A protein surface that mixes greasy side chains with charged groups and exposed backbone poses a double problem: a binder must cover the nonpolar parts while replacing the hydrogen bonds that buried polar groups would otherwise make with water. The site considered here, on a bacterial pyruvate/ketoisovalerate oxidoreductase catalytic domain-containing protein, spreads this mixture over helices, strands and a loop.

The target sequence is: MITTWKTIIAGFGGQGVLTIGRMLAYAGMIEGKDVTFIPSYGAEMRGGTANCSTIVSDQPISNPIVSVPNLVAAMNLQSLHKFEKTLESGMFLFYNTSVIPETPKRTDIQIIPVDANRIASDIGAPRSANIVMLGAIVRKTKLLKAESVEGALAKEFYGAKAELLPKNVEALYAGEKYL

The starting design, a helical minibinder of 68 residues, is: SARRRFLDRFWEHLNEATDLAGEVAARRLAAGASEDEVQEAVIQVMADQFERFDSREEIRRFLRAIAQ

Backbone model:
């Protein structure tokens, strides 16, 4: 049983990658777990990419740096090429097949293809591909309860954005249909 | 409730820390810092922000209470 999740979420800036990472940390906090969140702004920032590391653990976290993740979600090809090789053997790689035309090369990991942009479009929420991916992650790994992640959605889609919440909740659960 | 207020403050703090780290990263990149130097600075910002959050607001006690 995995009790410490060391995650990397990576993609383009503006795809809500950092938002996903913060939602994982927040949902972990709702569940009373130890959490960390570290965004990455290096050379990827200049190339339009963004990524983050989020750790969610049942035990105290002594090192917030994720060198060997056990969960990688790649939202674009550049991120797949960068982070596929870092993933711990036997662990989880999610990748967005809507925009990544290549099949990951590793054979020692669990590869979960998610047609995130198409799924988001089909439910009428085309800007919520990041939430579809988040839903797939939660469904496949059960690292967090879906209810806790809904709590994070409610924080993000609050006030003037509250009318977007129903579609984003739908997006969270849409990955269930395709896994 | 105290738990809800804590979670609201945590969400706000997480977003504010992220914004600060991004500002630091942008400044370092404009100054010609390497990818590794920028990321090291970002890590330090996040570590400092989490420590200040806990220390200033005595939130550690609430984190333990929520875990129970």
């Amino acid at each position: 049983m995995i009790t410490t999740w060391k995650t990397i979420i990576a993609g383009f800036g503006g795809q809500g990658v950092l938002t996903i990472g913060r939602m994982l940390a927040y949902a972990g906090m709702i569940e009373g777990k130890d959490v960390t969140f570290i965004p990455s702004y290096g050379a990827e920032m200049r190339g339009g990419t963004a990524n983050c590391s989020t750790i969610v653990s049942d035990q105290p976290i002594s090192n917030p740096i994720v060198s060997v993740p056990n969960l990688v979600a790649a939202m674009n090809l550049q991120s797949l090429h960068k982070f596929e090789k870092t993933l711990e053997s036997g662990m989880f790689l999610f990748y967005n097949t809507s925009v990544i035309p290549e099949t990951p090369k590793r054979t020692d990991i669990q590869i979960i293809p998610v047609d995130a942009n198409r799924i988001a479009s089909d439910i009428g929420a085309p800007r919520s591909a990041n939430i579809v991916m988040l839903g797939a992650i939660v469904r496949k790994t059960k690292l967090l309860k879906a209810e806790s992640v809904e709590g994070a959605l409610a924080k993000e889609f609050y006030g003037a954005k509250a009318e977007l919440l129903p579609k984003n909740v739908e997006a969270l659960y849409a990955g269930e249909k395709y896994l | 409730s105290a738990r809800r207020r804590f979670l609201d403050r945590f969400w706000e703090h997480l977003n504010e820390a992220t914004d600060l780290a991004g500002e630091v990263a942008a400044r370092r990149l404009a100054a010609g810092a390497s990818e590794d130097e920028v990321q090291e600075a970002v890590i330090q910002v996040m570590a400092d922000q989490f420590e200040r959050f806990d220390s200033r607001e005595e939130i550690r006690r609430f984190l333990r209470a929520i875990a129970q």

Nothing here has been assayed, and all structures and effects on binding are a model's predictions. Each mutant is compared with the reference, the best design so far, which is initially the starting design. Substitutions are always in the binder.

The first mutant combines W11N, L14Y and N15E in helix 1. Binder W11 lies against target R22, M23, Y26, K155 and E156; binder L14 touches target R22 and F37; and binder N15 hydrogen-bonds to that arginine. The mutant is predicted to bind much worse. No reliable pose emerges, so the damage cannot be traced to one substitution.

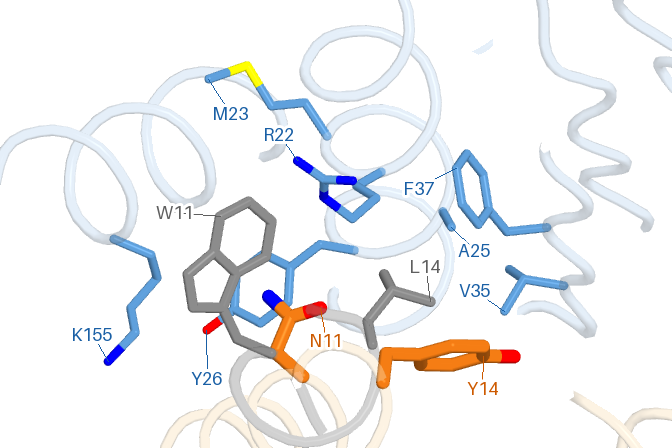
W11N and L14Y overlaid on the reference pose near target R22, Y26 and F37, with old side chains gray, new ones orange and target residues blue. These views use one predicted model apiece and draw its polar contacts as dashes; some don't hold up in repeat predictions, and the text doesn't count them.

F10Y, L29A and Q39M come next. Binder F10 rests on target Y26 and M29, binder L29 touches target M45, and binder Q39 hydrogen-bonds to target S40 and the backbone of P39 and Y41. These substitutions are expected to reduce affinity sharply. Tyrosine keeps the same partners, but alanine loses its contact and methionine cannot reproduce the hydrogen bonds; either loss may contribute.

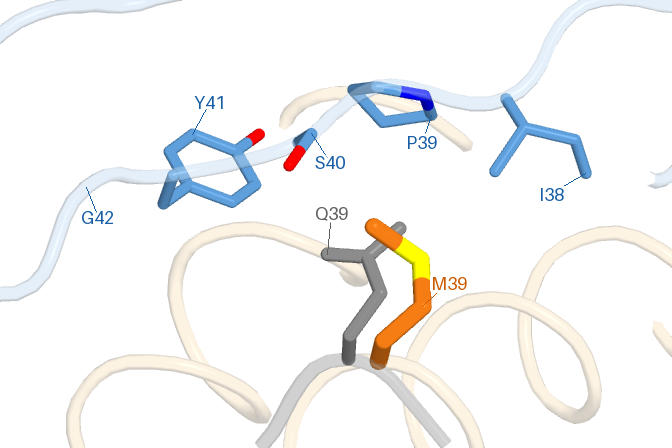
Q39M beside target P39, S40 and Y41.

L29R and Q39R alter the same loop contact and hydrogen bonds, while I43V shortens a side chain touching target I38 and I65. Predicted binding is essentially unchanged. Binder R39 only grazes target S40, but binder R29 gains a hydrogen bond to the target Y41 backbone, so gains may offset losses.

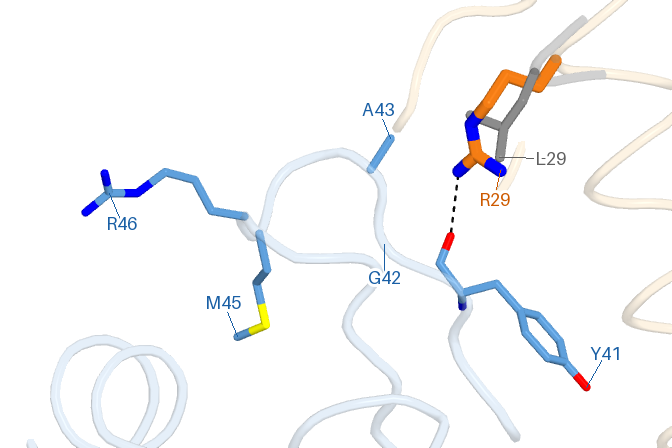
L29R beside target Y41, A43 and M45.

Another mutant joins W11D, at the tryptophan lying across the target helices, with T18H and M46L. Binder T18 hydrogen-bonds to target R22, and binder M46 covers target F37, I38 and P39. Much worse binding is predicted. The model cannot place this binder with confidence, leaving the individual effects unresolved.

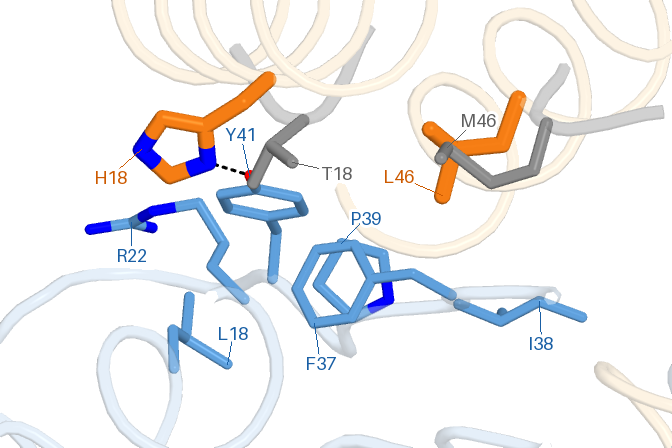
T18H and M46L near target R22, F37 and P39.

R3K, L29Y and I43V replace an arginine bonded to the target I30 backbone, the leucine on target M45, and the isoleucine on target I38 and I65. This mutant is predicted to bind better and becomes the reference, with all three substitutions carried forward. Binder Y29 lies along target G42, A43 and M45 and hydrogen-bonds to the backbone of Y41 and A43. Since the other two positions lose contacts, the tyrosine, with its broad ring and polar tip, is the likeliest contributor, although it is not tested alone.

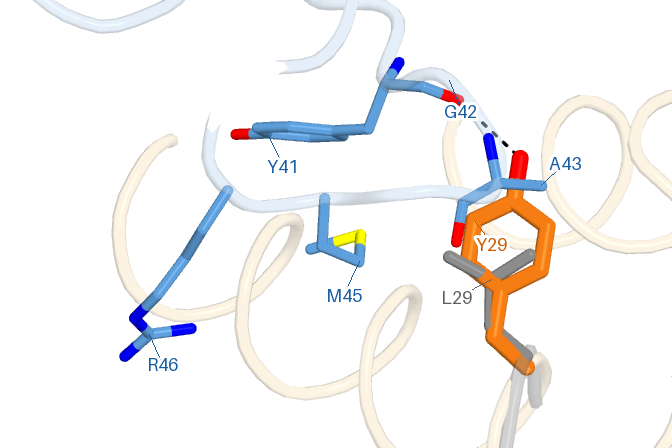
L29Y beside target Y41, G42, A43 and M45.

On this background, N15Q, Q39R and M46F change the partners of target R22, of P39 and S40, and of the strand from F37 to P39, respectively. The combination is expected to reduce affinity. Glutamine and phenylalanine preserve the earlier contacts, whereas binder R39 disengages and binder T18 leaves target F37. The missing hydrogen bonds at position 39 are a plausible cost.

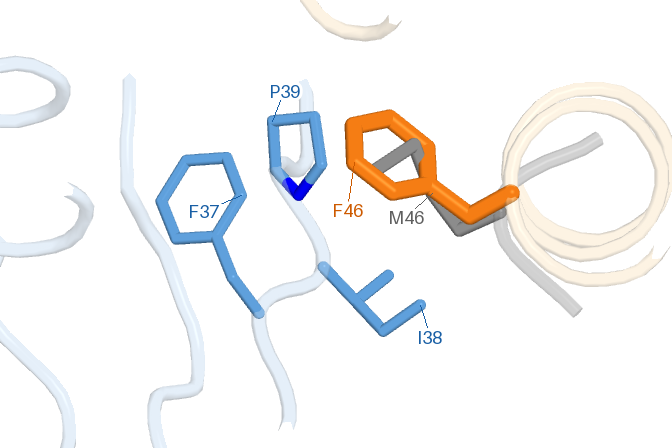
M46F beside target F37, I38 and P39.

T18W enlarges a residue nestled against target R22 and F37, and M46V shortens the methionine on the strand. The pair is predicted to bind far worse. No dependable complex is obtained; crowding by tryptophan and the short reach of valine are both possible causes.

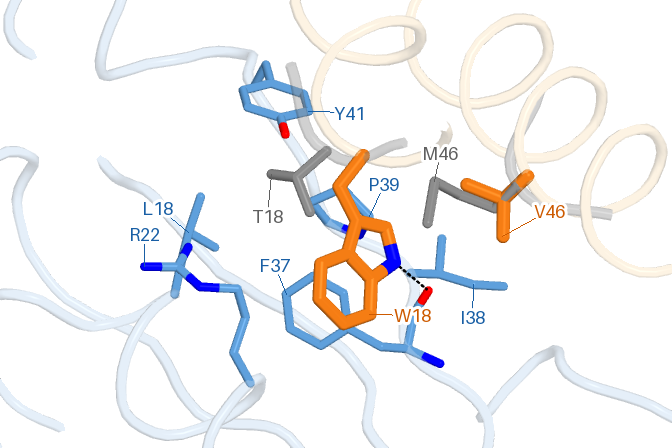
T18W and M46V near target R22, F37 and P39.

L14V and M46S shrink two binder residues that share target F37. The model predicts worse binding. Valine still touches target R22 and F37, but serine retains only target I38, suggesting that the strand benefits from a longer, nonpolar cover.

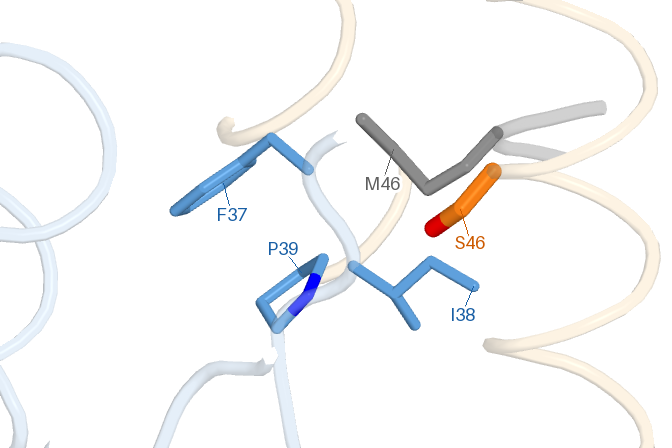
M46S beside target F37, I38 and P39.

W11D is next paired with R60W, replacing the tryptophan on the target helices and a helix 3 arginine that merely brushes target D34. A large reduction in affinity is expected. Binder D11 forms a salt bridge with target K155 but loses target R22, M23 and E156, while binder W60 makes no lasting contact. A charge pair apparently cannot replace the broad indole surface.

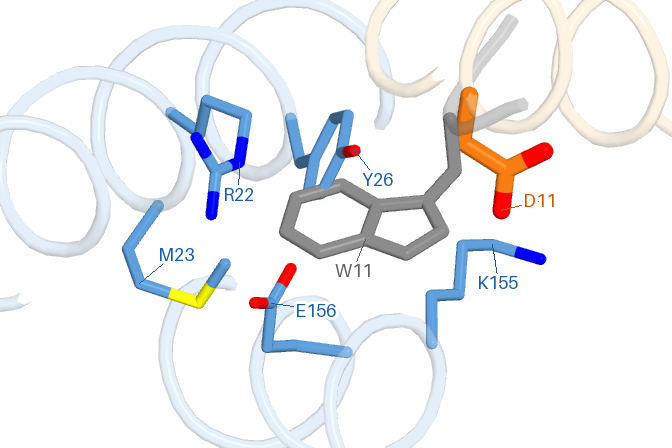
W11D among target R22, M23, Y26, K155 and E156.

L14W and A26L add bulk where the binder's leucine meets target R22 and F37 and its alanine skims target M45. This mutant is predicted to bind much worse. The tryptophan reaches target A25, M29 and F37, and the new leucine sits on M45, yet binder F6, F10 and T18 all lose contacts. The added volume may disturb the seating of helix 1.

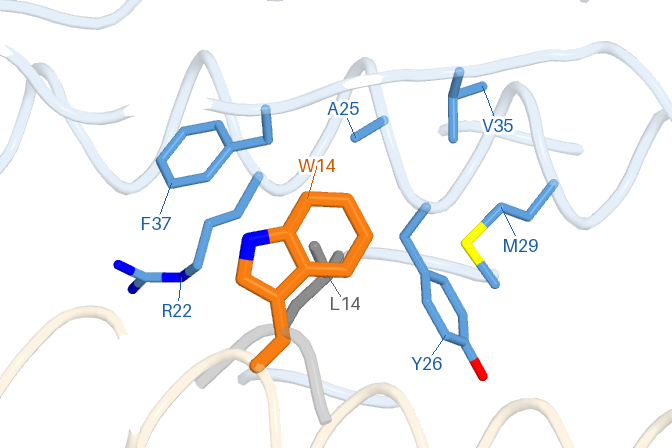
L14W among target R22, A25, M29 and F37.

W11L and Y29V exchange the aromatic residues on the target's helices and loop for aliphatic ones. Together they are expected to reduce affinity greatly. Leucine keeps only target Y26 and K155, and valine only target M45, without the backbone hydrogen bonds. Hydrophobicity alone seems insufficient at one or both positions.

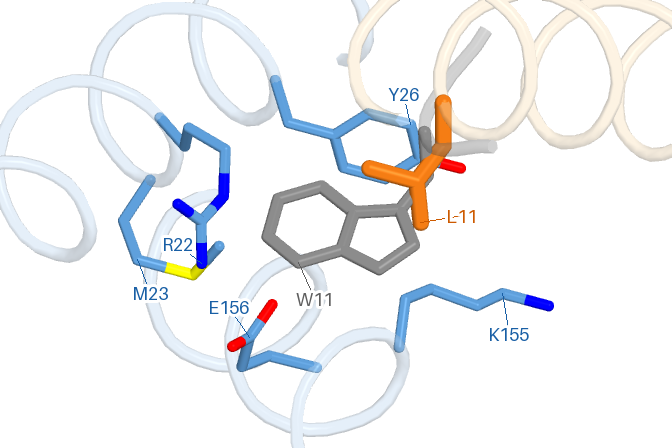
W11L among target R22, Y26 and K155.

W11Q, L14E and Q39H alter the tryptophan on the target helices, the leucine against target R22 and F37, and the glutamine bonded to target P39 and S40. Predicted binding is far worse. There is no trustworthy pose to inspect, although burying polar groups in place of nonpolar ones is a likely penalty.

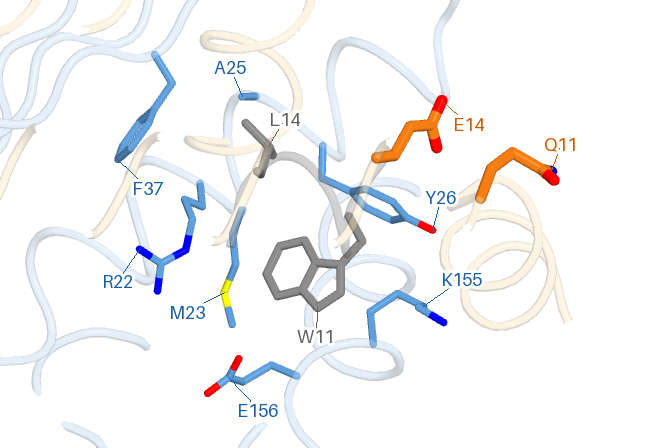
W11Q and L14E overlaid on the reference pose near target R22, Y26 and F37.

F62D and R64E introduce acids into helix 3, where binder F62 has no persistent target contact and binder R64 lightly touches target G32, D34 and D58. The pair is expected to enhance affinity, and both substitutions enter the reference. Neither acid engages the target, though the distant binder K3 gains a hydrogen bond to the target I30 backbone. The local contacts do not explain the improvement.

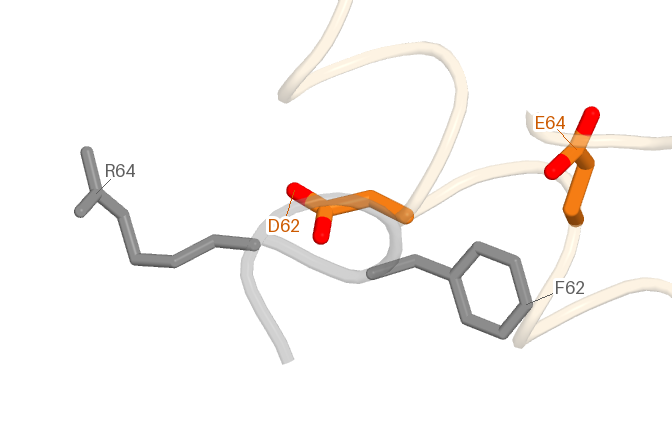
F62D and R64E, with the previous binder overlaid on the new pose and no target residue close enough to draw.

N15D and A25Y change the asparagine bonded to target R22 and the alanine against target Y41 and M45. The resulting design is predicted to bind much worse. Aspartate forms a salt bridge with the arginine and tyrosine bonds to the target G42 backbone, but binder T18 and Y29 lose hydrogen bonds. The new interactions seem to come at the expense of the existing fit.

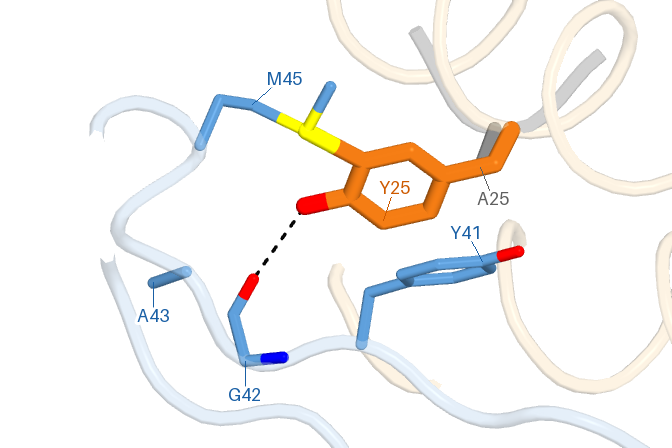
A25Y beside target Y41, G42 and M45.

V42E alone replaces a helix 2 valine seated on target P39 and Y41. It is expected to reduce affinity severely. The model finds no convincing pose, probably because a carboxylate is costly to strip of water against these rings.

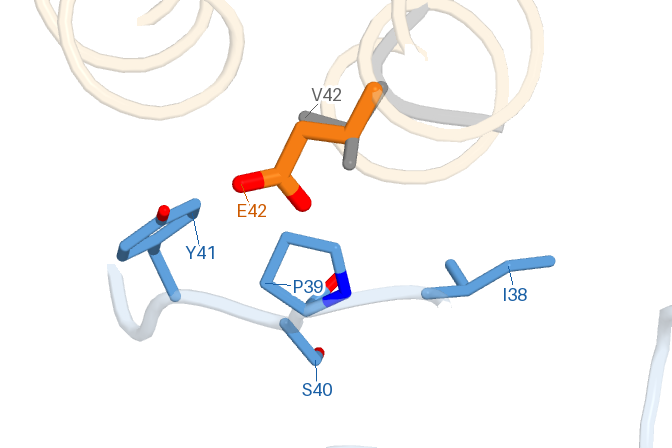
V42E overlaid on the reference pose near target P39 and Y41.

L7F and Q39D affect the leucine on target Y26, M29 and I30 and the glutamine bonded to target P39 and S40. Worse binding is predicted. Phenylalanine keeps the same partners, although binder K3 loses its hydrogen bond. Aspartate holds target S40 but has no side-chain donor for the P39 carbonyl, which may account for part of the decline.

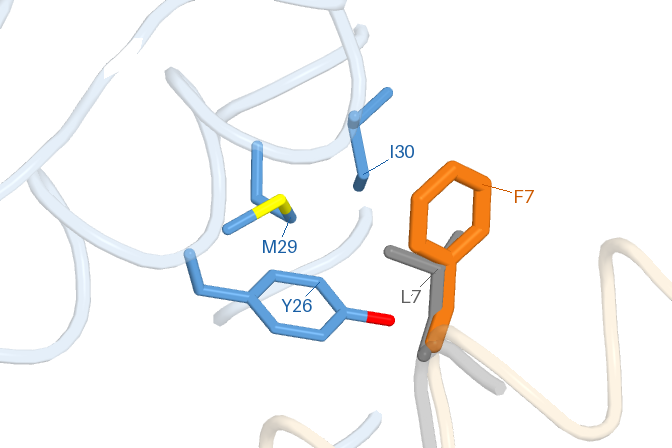
L7F beside target Y26, M29 and I30.

F50R changes a helix 2 phenylalanine that lies on target V35 and T36. The mutant is predicted to bind better and becomes the reference. Arginine hydrogen-bonds to the target V35 backbone, and as the sole substitution it earns the credit. This part of the strand appears to suit a long donor better than a nonpolar ring.

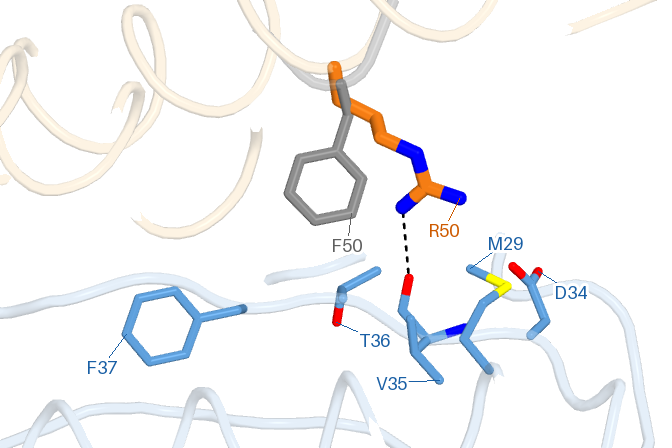
F50R beside target D34, V35 and T36.

K3T, A21F and M46T replace the lysine bonded to target I30, an alanine just reaching target P39 and Y41, and the methionine on target F37 and P39. They are expected to reduce affinity substantially. Binder F21 settles on target P39, but binder T3 disengages, binder T46 touches only target I38, and binder Q39 and V42 lose contacts. Crowding and reduced coverage of the strand may both contribute.

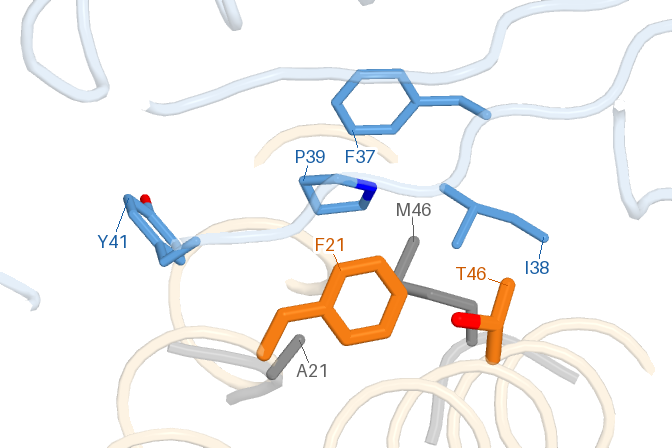
M46T and A21F near target F37, I38, P39 and Y41.

The best design overall carries R3K, L29Y, I43V, F50R, F62D and R64E, and is predicted to bind much better than the starting design.

Its sequence is: SAKRRFLDRFWEHLNEATDLAGEVAARRYAAGASEDEVQEAVVQVMADQRERFDSREEIRRDLEAIAQ

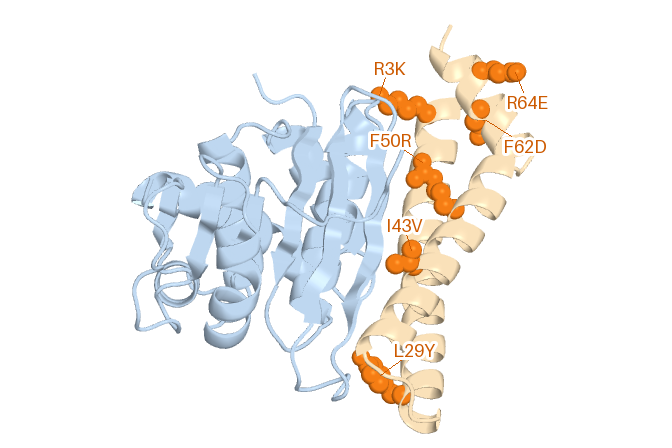
The final complex, with the target pale blue, the binder pale orange and side chains that differ from the start as orange spheres.

The predictions favor a close-fitting nonpolar core bordered by hydrogen bonds to the target backbone. In binder helix 1, this means a broad aromatic at position 11, supported on the target helices by F6, L7, F10 and a medium-sized L14, with compact polar N15 and T18 facing target R22. In binder helix 2, it means nonpolar V42 and a long, nonpolar M46 over target F37, P39 and Y41. Around this core, the favored donors are binder Y29 at the loop, binder Q39 at target P39 and S40, and binder R50 at target V35.

The predictions argue against an acid at binder position 42 and, less directly because the substitutions come in groups, against shrinking positions 11 and 46 or placing large rings at 14, 18, 21 and 25. An added contact or salt bridge is no assurance of better predicted binding when the interactions around it are lost.